Scientist: Which surface of the target does the binder cover?

Colleague: A mostly helical face of RecX, a regulatory protein from Bacteroidota, where nonpolar patches lie among charged side chains. All the structures and binding outcomes here are computed, not measured.

Scientist: The target sequence is MNSGRKYSLLEAKTKLEALCAYQERCSQELDRKMRTWGLDQEDRDALLADLISNNFLSEERFAEAYVSGKVNIKRWGKIKIRQHLKQKAISDYSIKKALEGVEDEVYFGNLRRLTEQKYSTLKGPDDYNKKVKLYRYLSGKGYETEFVREVMEEIMNKK

The starting binder is SAEAERAFREGDGEGLLEAYESGSPEDLSAAALEFLKQEIEEVLAELQAKIAASGEPPTPQQERQVKGLQFLIEQLQEDKEAAERREEERRRQ

Backbone model:
Amino acid sequence: MNSGRKYSLLEAKTKLEALCAYQERCSQELDRKMRTWGLDQEDRDALLADLISNNFLSEERFAEAYVSGKVNIKRWGKIKIRQHLKQKAISDYSIKKALEGVEDEVYFGNLRRLTEQKYSTLKGPDDYNKKVKLYRYLSGKGYETEFVREVMEEIMNKK
Amino acid sequence: SAEAERAFREGDGEGLLEAYESGSPEDLSAAALEFLKQEIEEVLAELQAKIAASGEPPTPQQERQVKGLQFLIEQLQEDKEAAERREEERRRQ
Repeated sequence: MNSGRKYSLLEAKTKLEALCAYQERCSQELDRKMRTWGLDQEDRDALLADLISNNFLSEERFAEAYVSGKVNIKRWGKIKIRQHLKQKAISDYSIKKALEGVEDEVYFGNLRRLTEQKYSTLKGPDDYNKKVKLYRYLSGKGYETEFVREVMEEIMNKK
Repeated sequence: SAEAERAFREGDGEGLLEAYESGSPEDLSAAALEFLKQEIEEVLAELQAKIAASGEPPTPQQERQVKGLQFLIEQLQEDKEAAERREEERRRQ
């Protein structure tokens, strides 16, 4: 009852299928949950294989949903998104495919908006230190160096 | 817990589900469990509407999805009823 309700193998399978139906999942997340349910490694591996073979679990769908959420809601750059997906053991193929699905208008619109907003909060002349602060902020959001430089020049060369 | 309370206050169904699955059912109020149950019921209703609109019997995958969501709803109902009993007992003390 308290902490870590135990499940039979069939109950765990049914529960995992419900979780996948609610929202896309990655294998690492489900493995962690099954550990809290007390399942041994053999059973966890078997359940993951079953979910994959029956298309309840898809690395590509998870990566697509993850990328969409981080771009549209958190306004992250692709470098940071790729890093986090690698930490979730998502394959390079699935990461690349998901990131290719990001529309350039949305991606660079986010970068421009973040640049404008941060720039407006920085006081003083457009000196080296101000540019470093802006660059660090945008790089910390995970945007590529070449695009950050381009957008900074565009915004700071106002007309 | 603080995470569960925040998720409930914000209407964050995934955050609440994560708290439910990671912690003890005792960490969630009856109201939070009812909210989460309703979230799962909405997903089930959407799936059943999709099946009905297709005009065809559910596929084996869809049948398993329905059963899984129903199982989770039943579990949430039981845990909500337990929470209601704990909350009522605390009111009497």

How do they meet?

Colleague: The binder's second and third helices gather around target Tyr22, while its fourth runs from target Phe56 toward Tyr7. Every replacement is in the binder, and each step builds on the best design so far.

Scientist: Do Gln61Asn and Asp79Lys compromise binding relative to the start?

Colleague: Yes, severely in the prediction, with no reliable pose. On the fourth helix, Gln61 hydrogen-bonds to the backbone of target Asn55, and Asp79 pairs with target Arg5. Shortening one and reversing the other's charge could break both links.

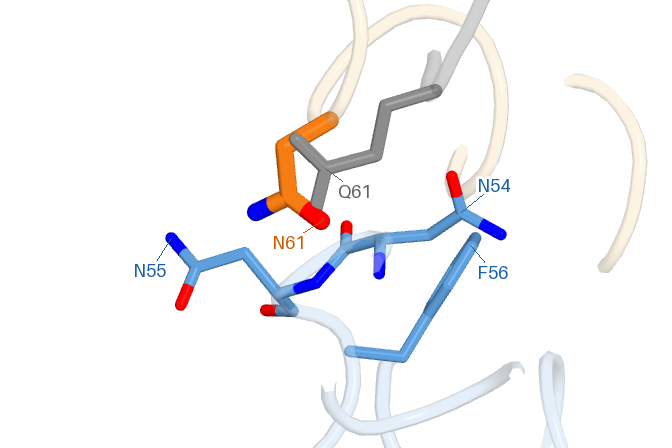
Gln61Asn near target Asn55 and Phe56, with the old side chain gray, the new orange and target residues blue. Only one of the repeated predictions is pictured each time, with dashes for its possible hydrogen bonds; a bond that most other predictions lack is treated as absent in the text.

Scientist: Are Glu14Asp and Gln75Arg a gain or a loss?

Colleague: A large predicted loss, with no convincing pose. Glu14, on the second helix, forms a salt bridge with target Arg25, and Gln75 hydrogen-bonds to target Tyr7 and Lys15. Aspartate has less reach, and arginine may repel that lysine.

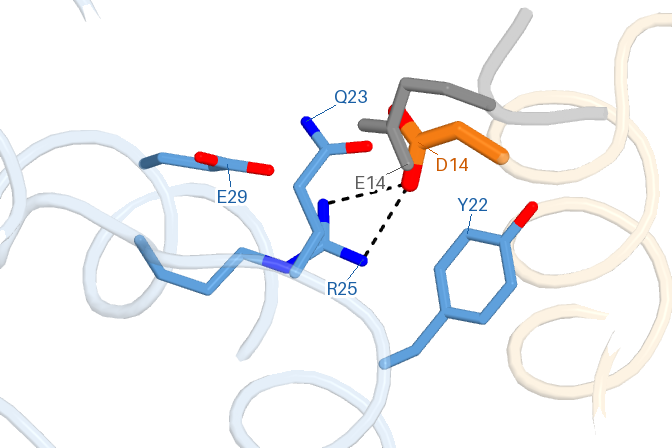
Glu14Asp beside target Tyr22, Arg25 and Glu29.

Scientist: Is binding preserved with Val43Leu, Gln61Val, Phe71Asp and Gln75Glu?

Colleague: No, it is predicted to fall sharply, and the placement is uncertain. Val43 originally touches target Tyr22, and Phe71 lies against target Tyr7, Thr14 and Lys15. Trading that ring for a charge may hurt, as may losing Gln61's hydrogen bond.

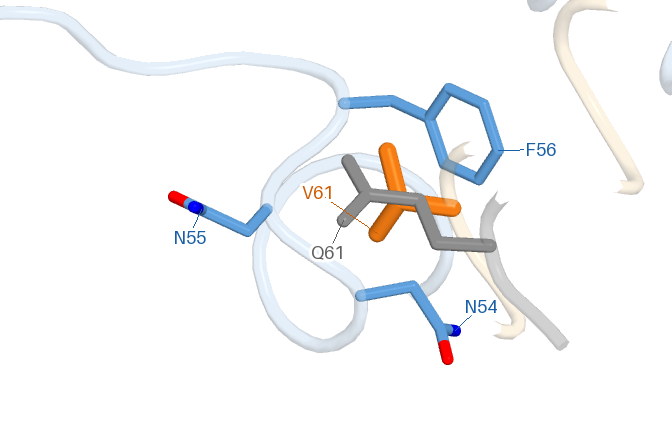
Gln61Val, overlaid on the earlier pose, near target Asn55 and Phe56.

Scientist: Do Glu18Asp and Ile40Tyr compromise binding?

Colleague: No, the model shows an improvement, and both carry forward. Asp18 keeps the salt bridge to target Lys33 and adds one to Arg32. Tyr40, on the third helix, meets target Tyr22 as isoleucine did, but offers a broad ring. Either could help, even as Glu14 loses its hold on the target.

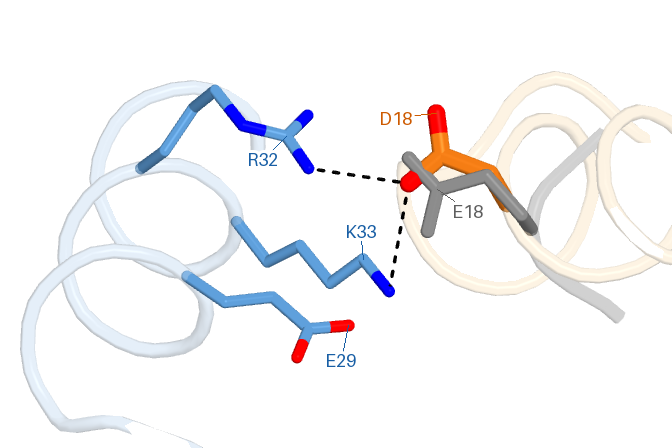
Glu18Asp near target Glu29, Arg32 and Lys33.

Scientist: Would you call Leu17Arg, Glu21Asn, Gln65His and Lys67Tyr a gain or a loss?

Colleague: A computed loss, in a different pose. Arg17 gives up leucine's contact with target Tyr22. Asn21 hydrogen-bonds to target Arg25 but loses glutamate's salt bridges. His65 moves to target Tyr22 and Tyr67 reaches target Lys15 and Ala18, apparently without compensating.

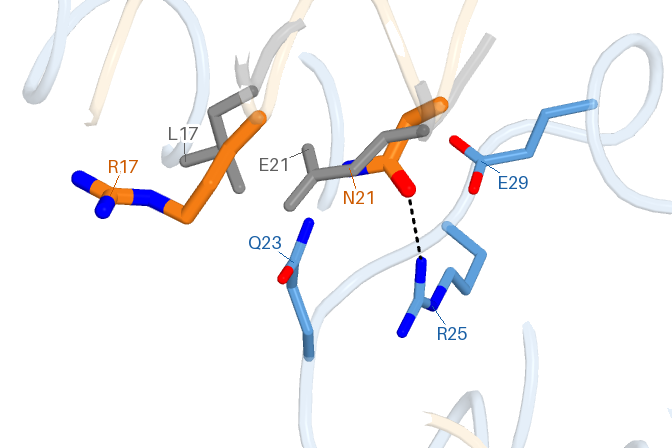
Glu21Asn and Leu17Arg near target Gln23, Arg25 and Glu29, with the old binder overlaid on the new pose.

Scientist: Does binding survive Glu14Ser, Ser22Ala, Glu39Arg and Leu72Gln?

Colleague: It is predicted to be greatly reduced, and no dependable pose emerges. Glu39 hydrogen-bonds to target Tyr22, and Leu72 rests on target Ala18. A polar glutamine may suit that methyl group poorly, though the other replacements could share the blame.

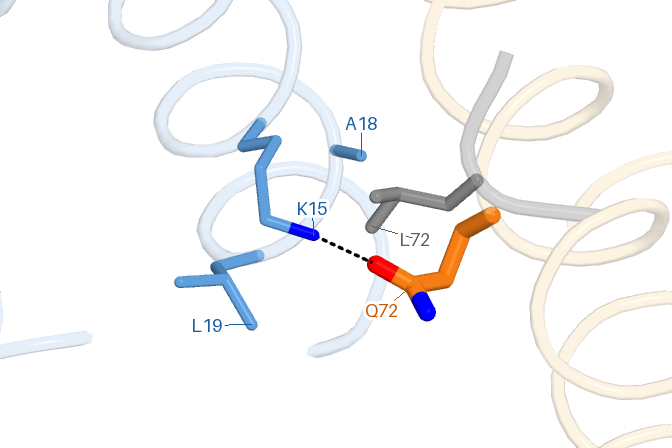
Leu72Gln beside target Lys15, Ala18 and Leu19.

Scientist: Do Glu21Val and Gly68Ala set binding back?

Colleague: No, predicted binding improves, and both are kept. The pose shifts. Glu21 had salt bridges but sat near target Glu29, a like charge; Val21 nestles against target Lys15, Leu19 and Trp37, its backbone bonding to Tyr7. That patch plausibly prefers a compact nonpolar group. Ala68 only grazes the target, but alanine generally steadies a helix better than glycine, so it may contribute too.

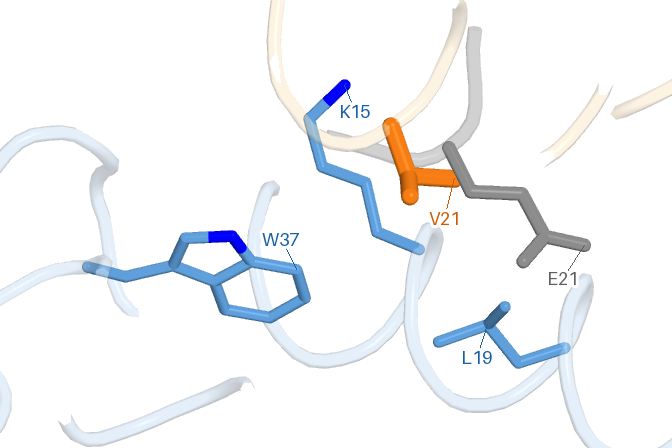
Glu21Val among target Lys15, Leu19 and Trp37, with the old binder overlaid on the new pose.

Scientist: Are Glu14Leu and Phe71Tyr a gain or a loss?

Colleague: Seemingly a wash in the model, so neither is adopted. Leu14 trades the restored salt bridge with target Arg25 for packing against Tyr22 and Gln23, suggesting the bridge is replaceable. Tyr71 touches target Thr14 just as phenylalanine does.

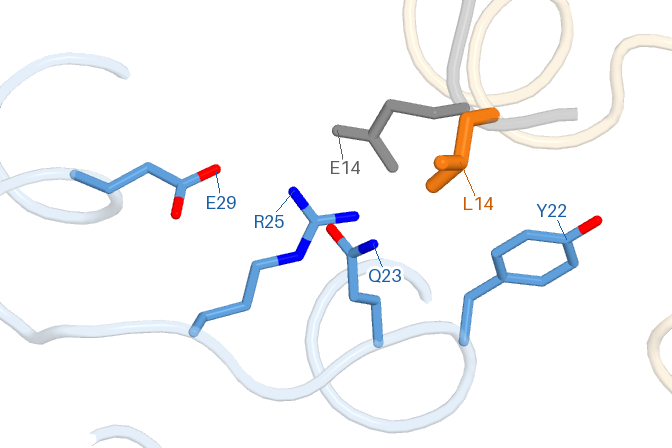
Glu14Leu beside target Tyr22, Gln23 and Arg25.

Scientist: Is binding preserved with Ser22Asn and Glu39Asp?

Colleague: Yes, essentially, as predicted, though the best design so far stands. Asn22 keeps the backbone bond to target Lys6 and adds a hydrogen bond to Trp37. Asp39, although shorter, still hydrogen-bonds to target Tyr22.

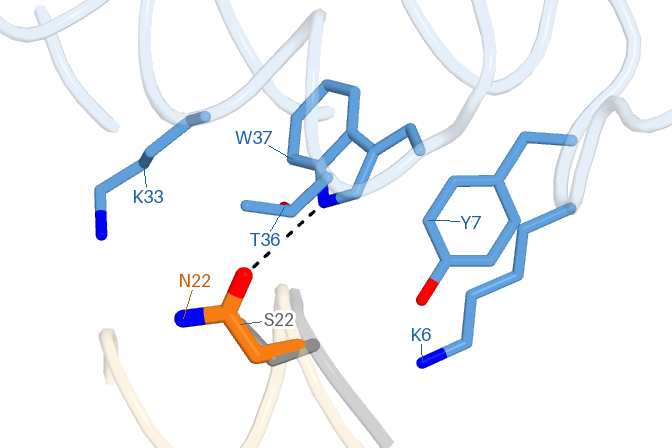
Ser22Asn near target Lys6, Tyr7 and Trp37.

Scientist: Do Glu14Asp, Leu17Phe, Leu69Met and Phe71Asn compromise binding?

Colleague: Yes, heavily in the model, which finds no credible pose. Leu17 fits among target Ala18, Leu19 and Tyr22, where phenylalanine may be too bulky. Asn71 also removes the ring that covers target Thr14.

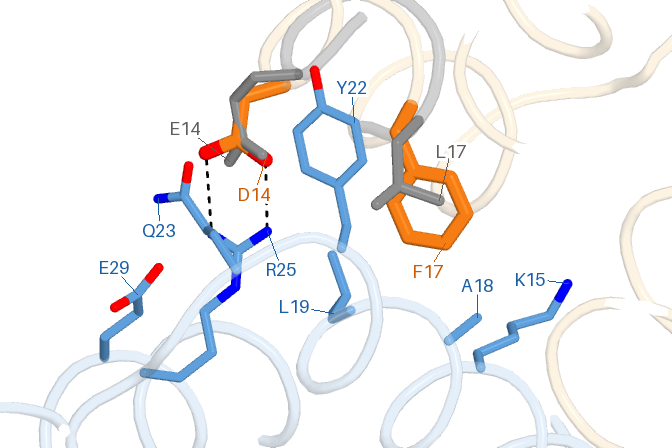
Leu17Phe and Glu14Asp near target Leu19, Tyr22 and Arg25.

Scientist: How about Asp18Glu, Arg64Gln, Phe71Tyr and Asp79Glu: gain or loss?

Colleague: A predicted gain, and all four carry forward. Glu18 still pairs with target Lys33, Gln64 touches target Asn54 as arginine did, and position 79 remains without a lasting contact. Tyr71 now covers target Leu10 as well as Thr14. That may help, but the same replacement brought no gain alongside Glu14Leu, so the contacts don't settle the cause.

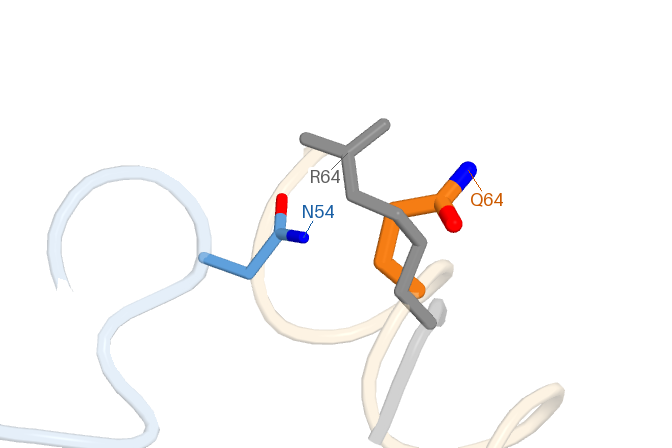
Arg64Gln beside target Asn54.

Scientist: Is binding preserved with Glu14Ile, Glu18Lys, Gln64Glu and Tyr71Val?

Colleague: No, the prediction is far worse, with no trustworthy pose. Lys18 puts a positive charge where an acid paired with target Lys33, and valine probably cannot span target Leu10 and Thr14 as tyrosine does.

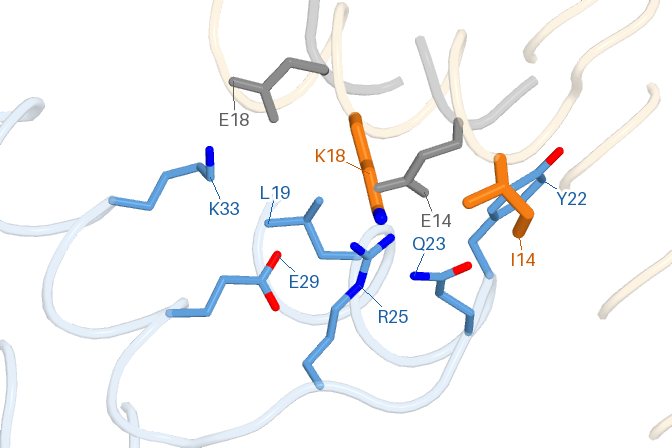
Glu14Ile and Glu18Lys, overlaid on the earlier pose, near target Arg25, Glu29 and Lys33.

Scientist: Do Leu17Asn, Ser22Met, Gln65Arg and Ala68Val weaken binding?

Colleague: Yes, in the model, and the pose shifts. Asn17 keeps target Tyr22 but loses Ala18 and Leu19. Arg65 leaves target Asn54 and Phe56 for Ala21 and a salt bridge with Glu24. Met22 touches target Trp37 and Val68 adds target Ala21, yet Val21 loses its backbone bonds to target Tyr7 and Trp37. The new contacts seem a poor exchange.

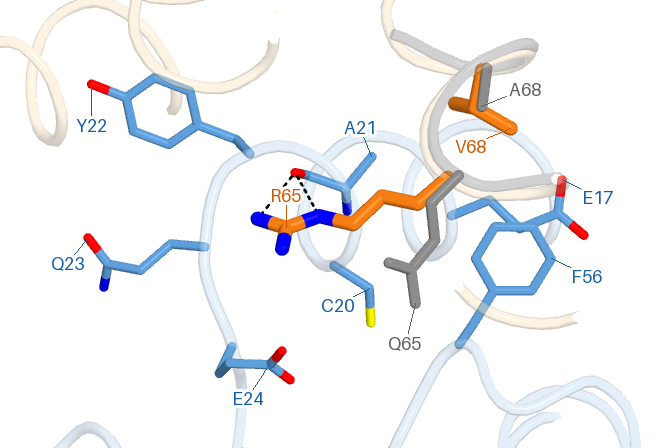
Gln65Arg and Ala68Val near target Ala21, Glu24 and Phe56, with the old binder overlaid on the new pose.

Scientist: Are Glu39Ser and Gln65Pro a gain or a loss?

Colleague: A loss, by the prediction. Ser39 no longer reaches target Tyr22. Pro65 still touches target Phe56 but loses the hydrogen bond to Asn54's backbone. Proline may also distort the fourth helix, where Gln61 slips off target Asn54 and Asn55.

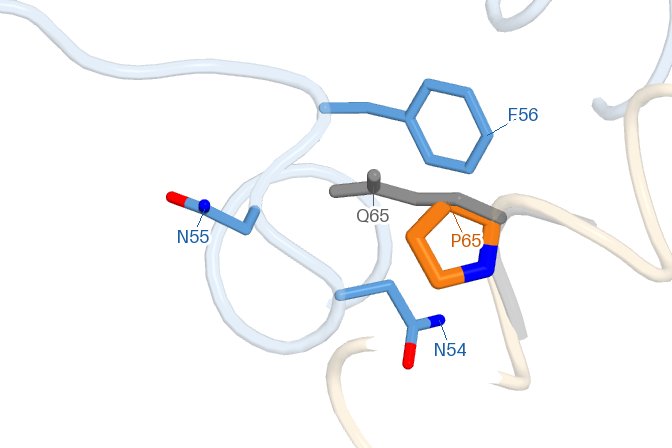
Gln65Pro near target Asn54, Asn55 and Phe56.

Scientist: Does binding hold with Tyr20Thr, Val21Met, Glu39Ile and Gln65Asn?

Colleague: No, it is expected to drop steeply, and the pose is unresolved. Val21 sits among target Lys15, Leu19, Lys33 and Trp37, where methionine may be too long. Asn65 may also fall short of target Asn54's backbone.

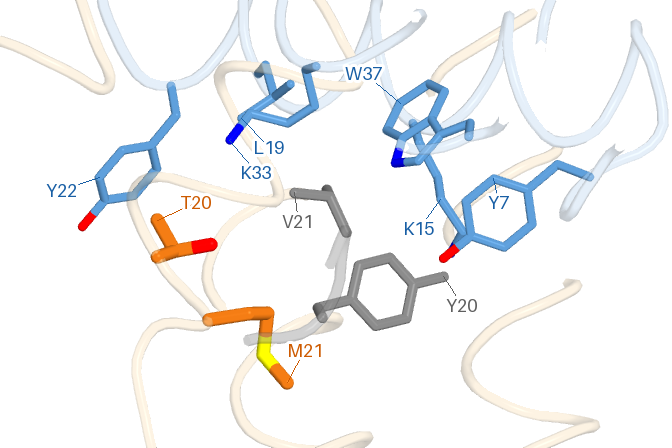
Val21Met and Tyr20Thr, overlaid on the earlier pose, near target Tyr7, Leu19 and Trp37.

Scientist: Do Glu14Asp, Glu39Lys, Tyr40His and Leu72Val compromise binding?

Colleague: Yes, the predicted loss is large. Asp14 trades the bridge to target Arg25 for a hydrogen bond to Tyr22, which Lys39 only brushes. His40 keeps tyrosine's bond to the backbone of target Ala18. Val72 leaves target Thr14 and reaches toward Phe56, while Gln61 and Gln64 lose target Asn54. Much contact remains, so the size of the drop is hard to explain.

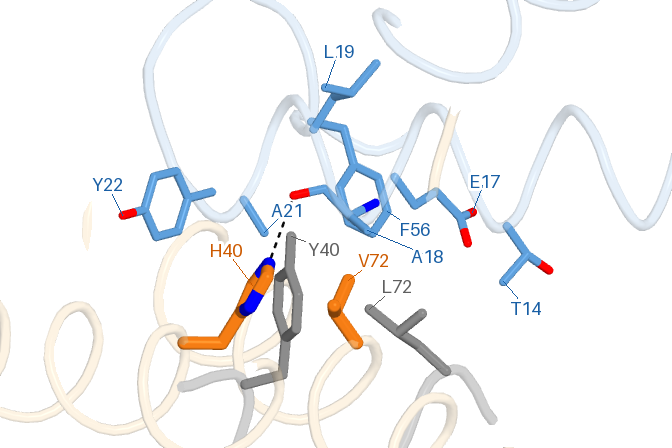
Tyr40His and Leu72Val near target Thr14, Ala18, Tyr22 and Phe56.

Scientist: And Glu14Lys with Tyr40Arg, gain or loss?

Colleague: A large computed loss, without a settled pose. Lysine could be repelled by target Arg25, and arginine replaces the ring lying on target Ala18 and Tyr22 with a flexible, charged chain.

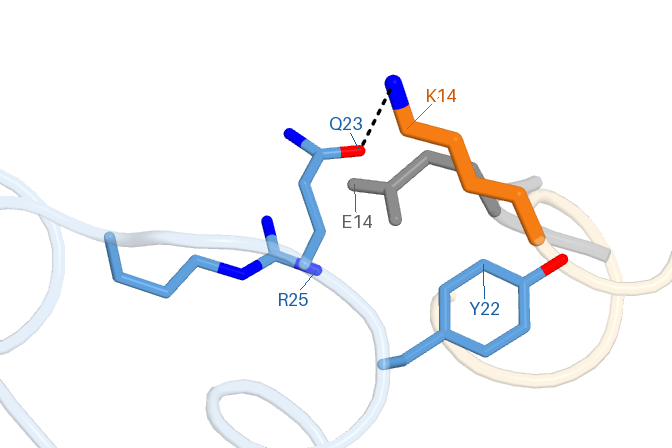
Glu14Lys beside target Tyr22, Gln23 and Arg25.

Scientist: Is binding preserved with Glu14Arg, Glu18Asp, Tyr40Phe and Leu72Val?

Colleague: No, it is reduced in the model. Arg14 pairs with target Glu29 but sits near Arg25, while Asp18 bridges target Arg25 and Lys33. Phe40 keeps its packing but lacks the hydroxyl to bond with target Ala18's backbone, and Val72 loses target Thr14. Several losses may add up.

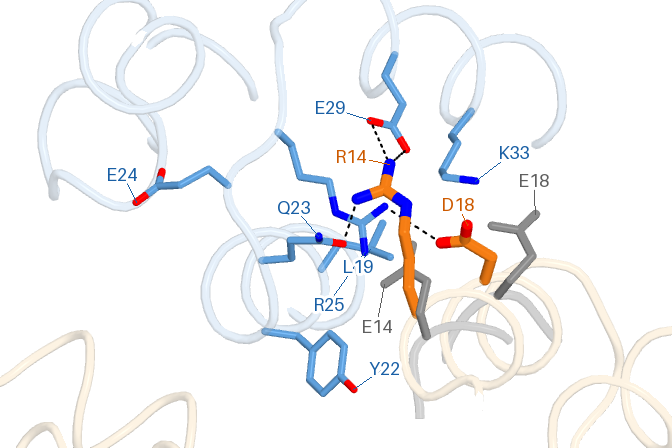
Glu14Arg and Glu18Asp near target Arg25, Glu29 and Lys33.

Scientist: Which design is best overall?

Colleague: The one from the eleventh step, predicted to bind far better than the start, with a confidently modelled interface. It carries Glu21Val, Ile40Tyr, Arg64Gln, Gly68Ala, Phe71Tyr and Asp79Glu.

Its sequence is SAEAERAFREGDGEGLLEAYVSGSPEDLSAAALEFLKQEYEEVLAELQAKIAASGEPPTPQQEQQVKALQYLIEQLQEEKEAAERREEERRRQ

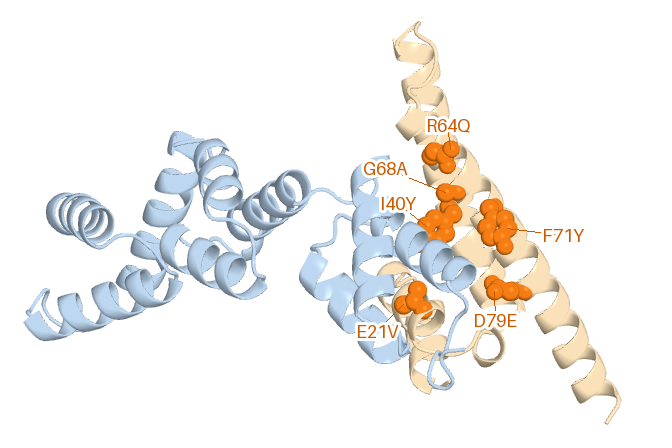
The final complex, with the target pale blue, the binder pale orange and side chains that differ from the start as orange spheres.

Scientist: So what does this target want from a binder?

Colleague: The predictions favor a nonpolar center: Leu17 against target Ala18, Leu19 and Tyr22, compact Val21 beside target Trp37, and Tyr40 packing on target Tyr22 while bonding to Ala18's backbone. On the fourth helix, they favor an aromatic ring at 71 and leucine at 72 over target Thr14, with Ala68 and glutamines at 61, 64 and 65 along target Asn54 to Phe56.

At the edges, they favor an acid at 18 facing target Lys33, glutamate or aspartate at 39, and glutamate or perhaps leucine at 14. They disfavor positive charges at those three positions, polar replacements for the two central leucines, loss of the ring at 71 and proline at 65. Since the replacements always come in groups, each single preference remains an inference.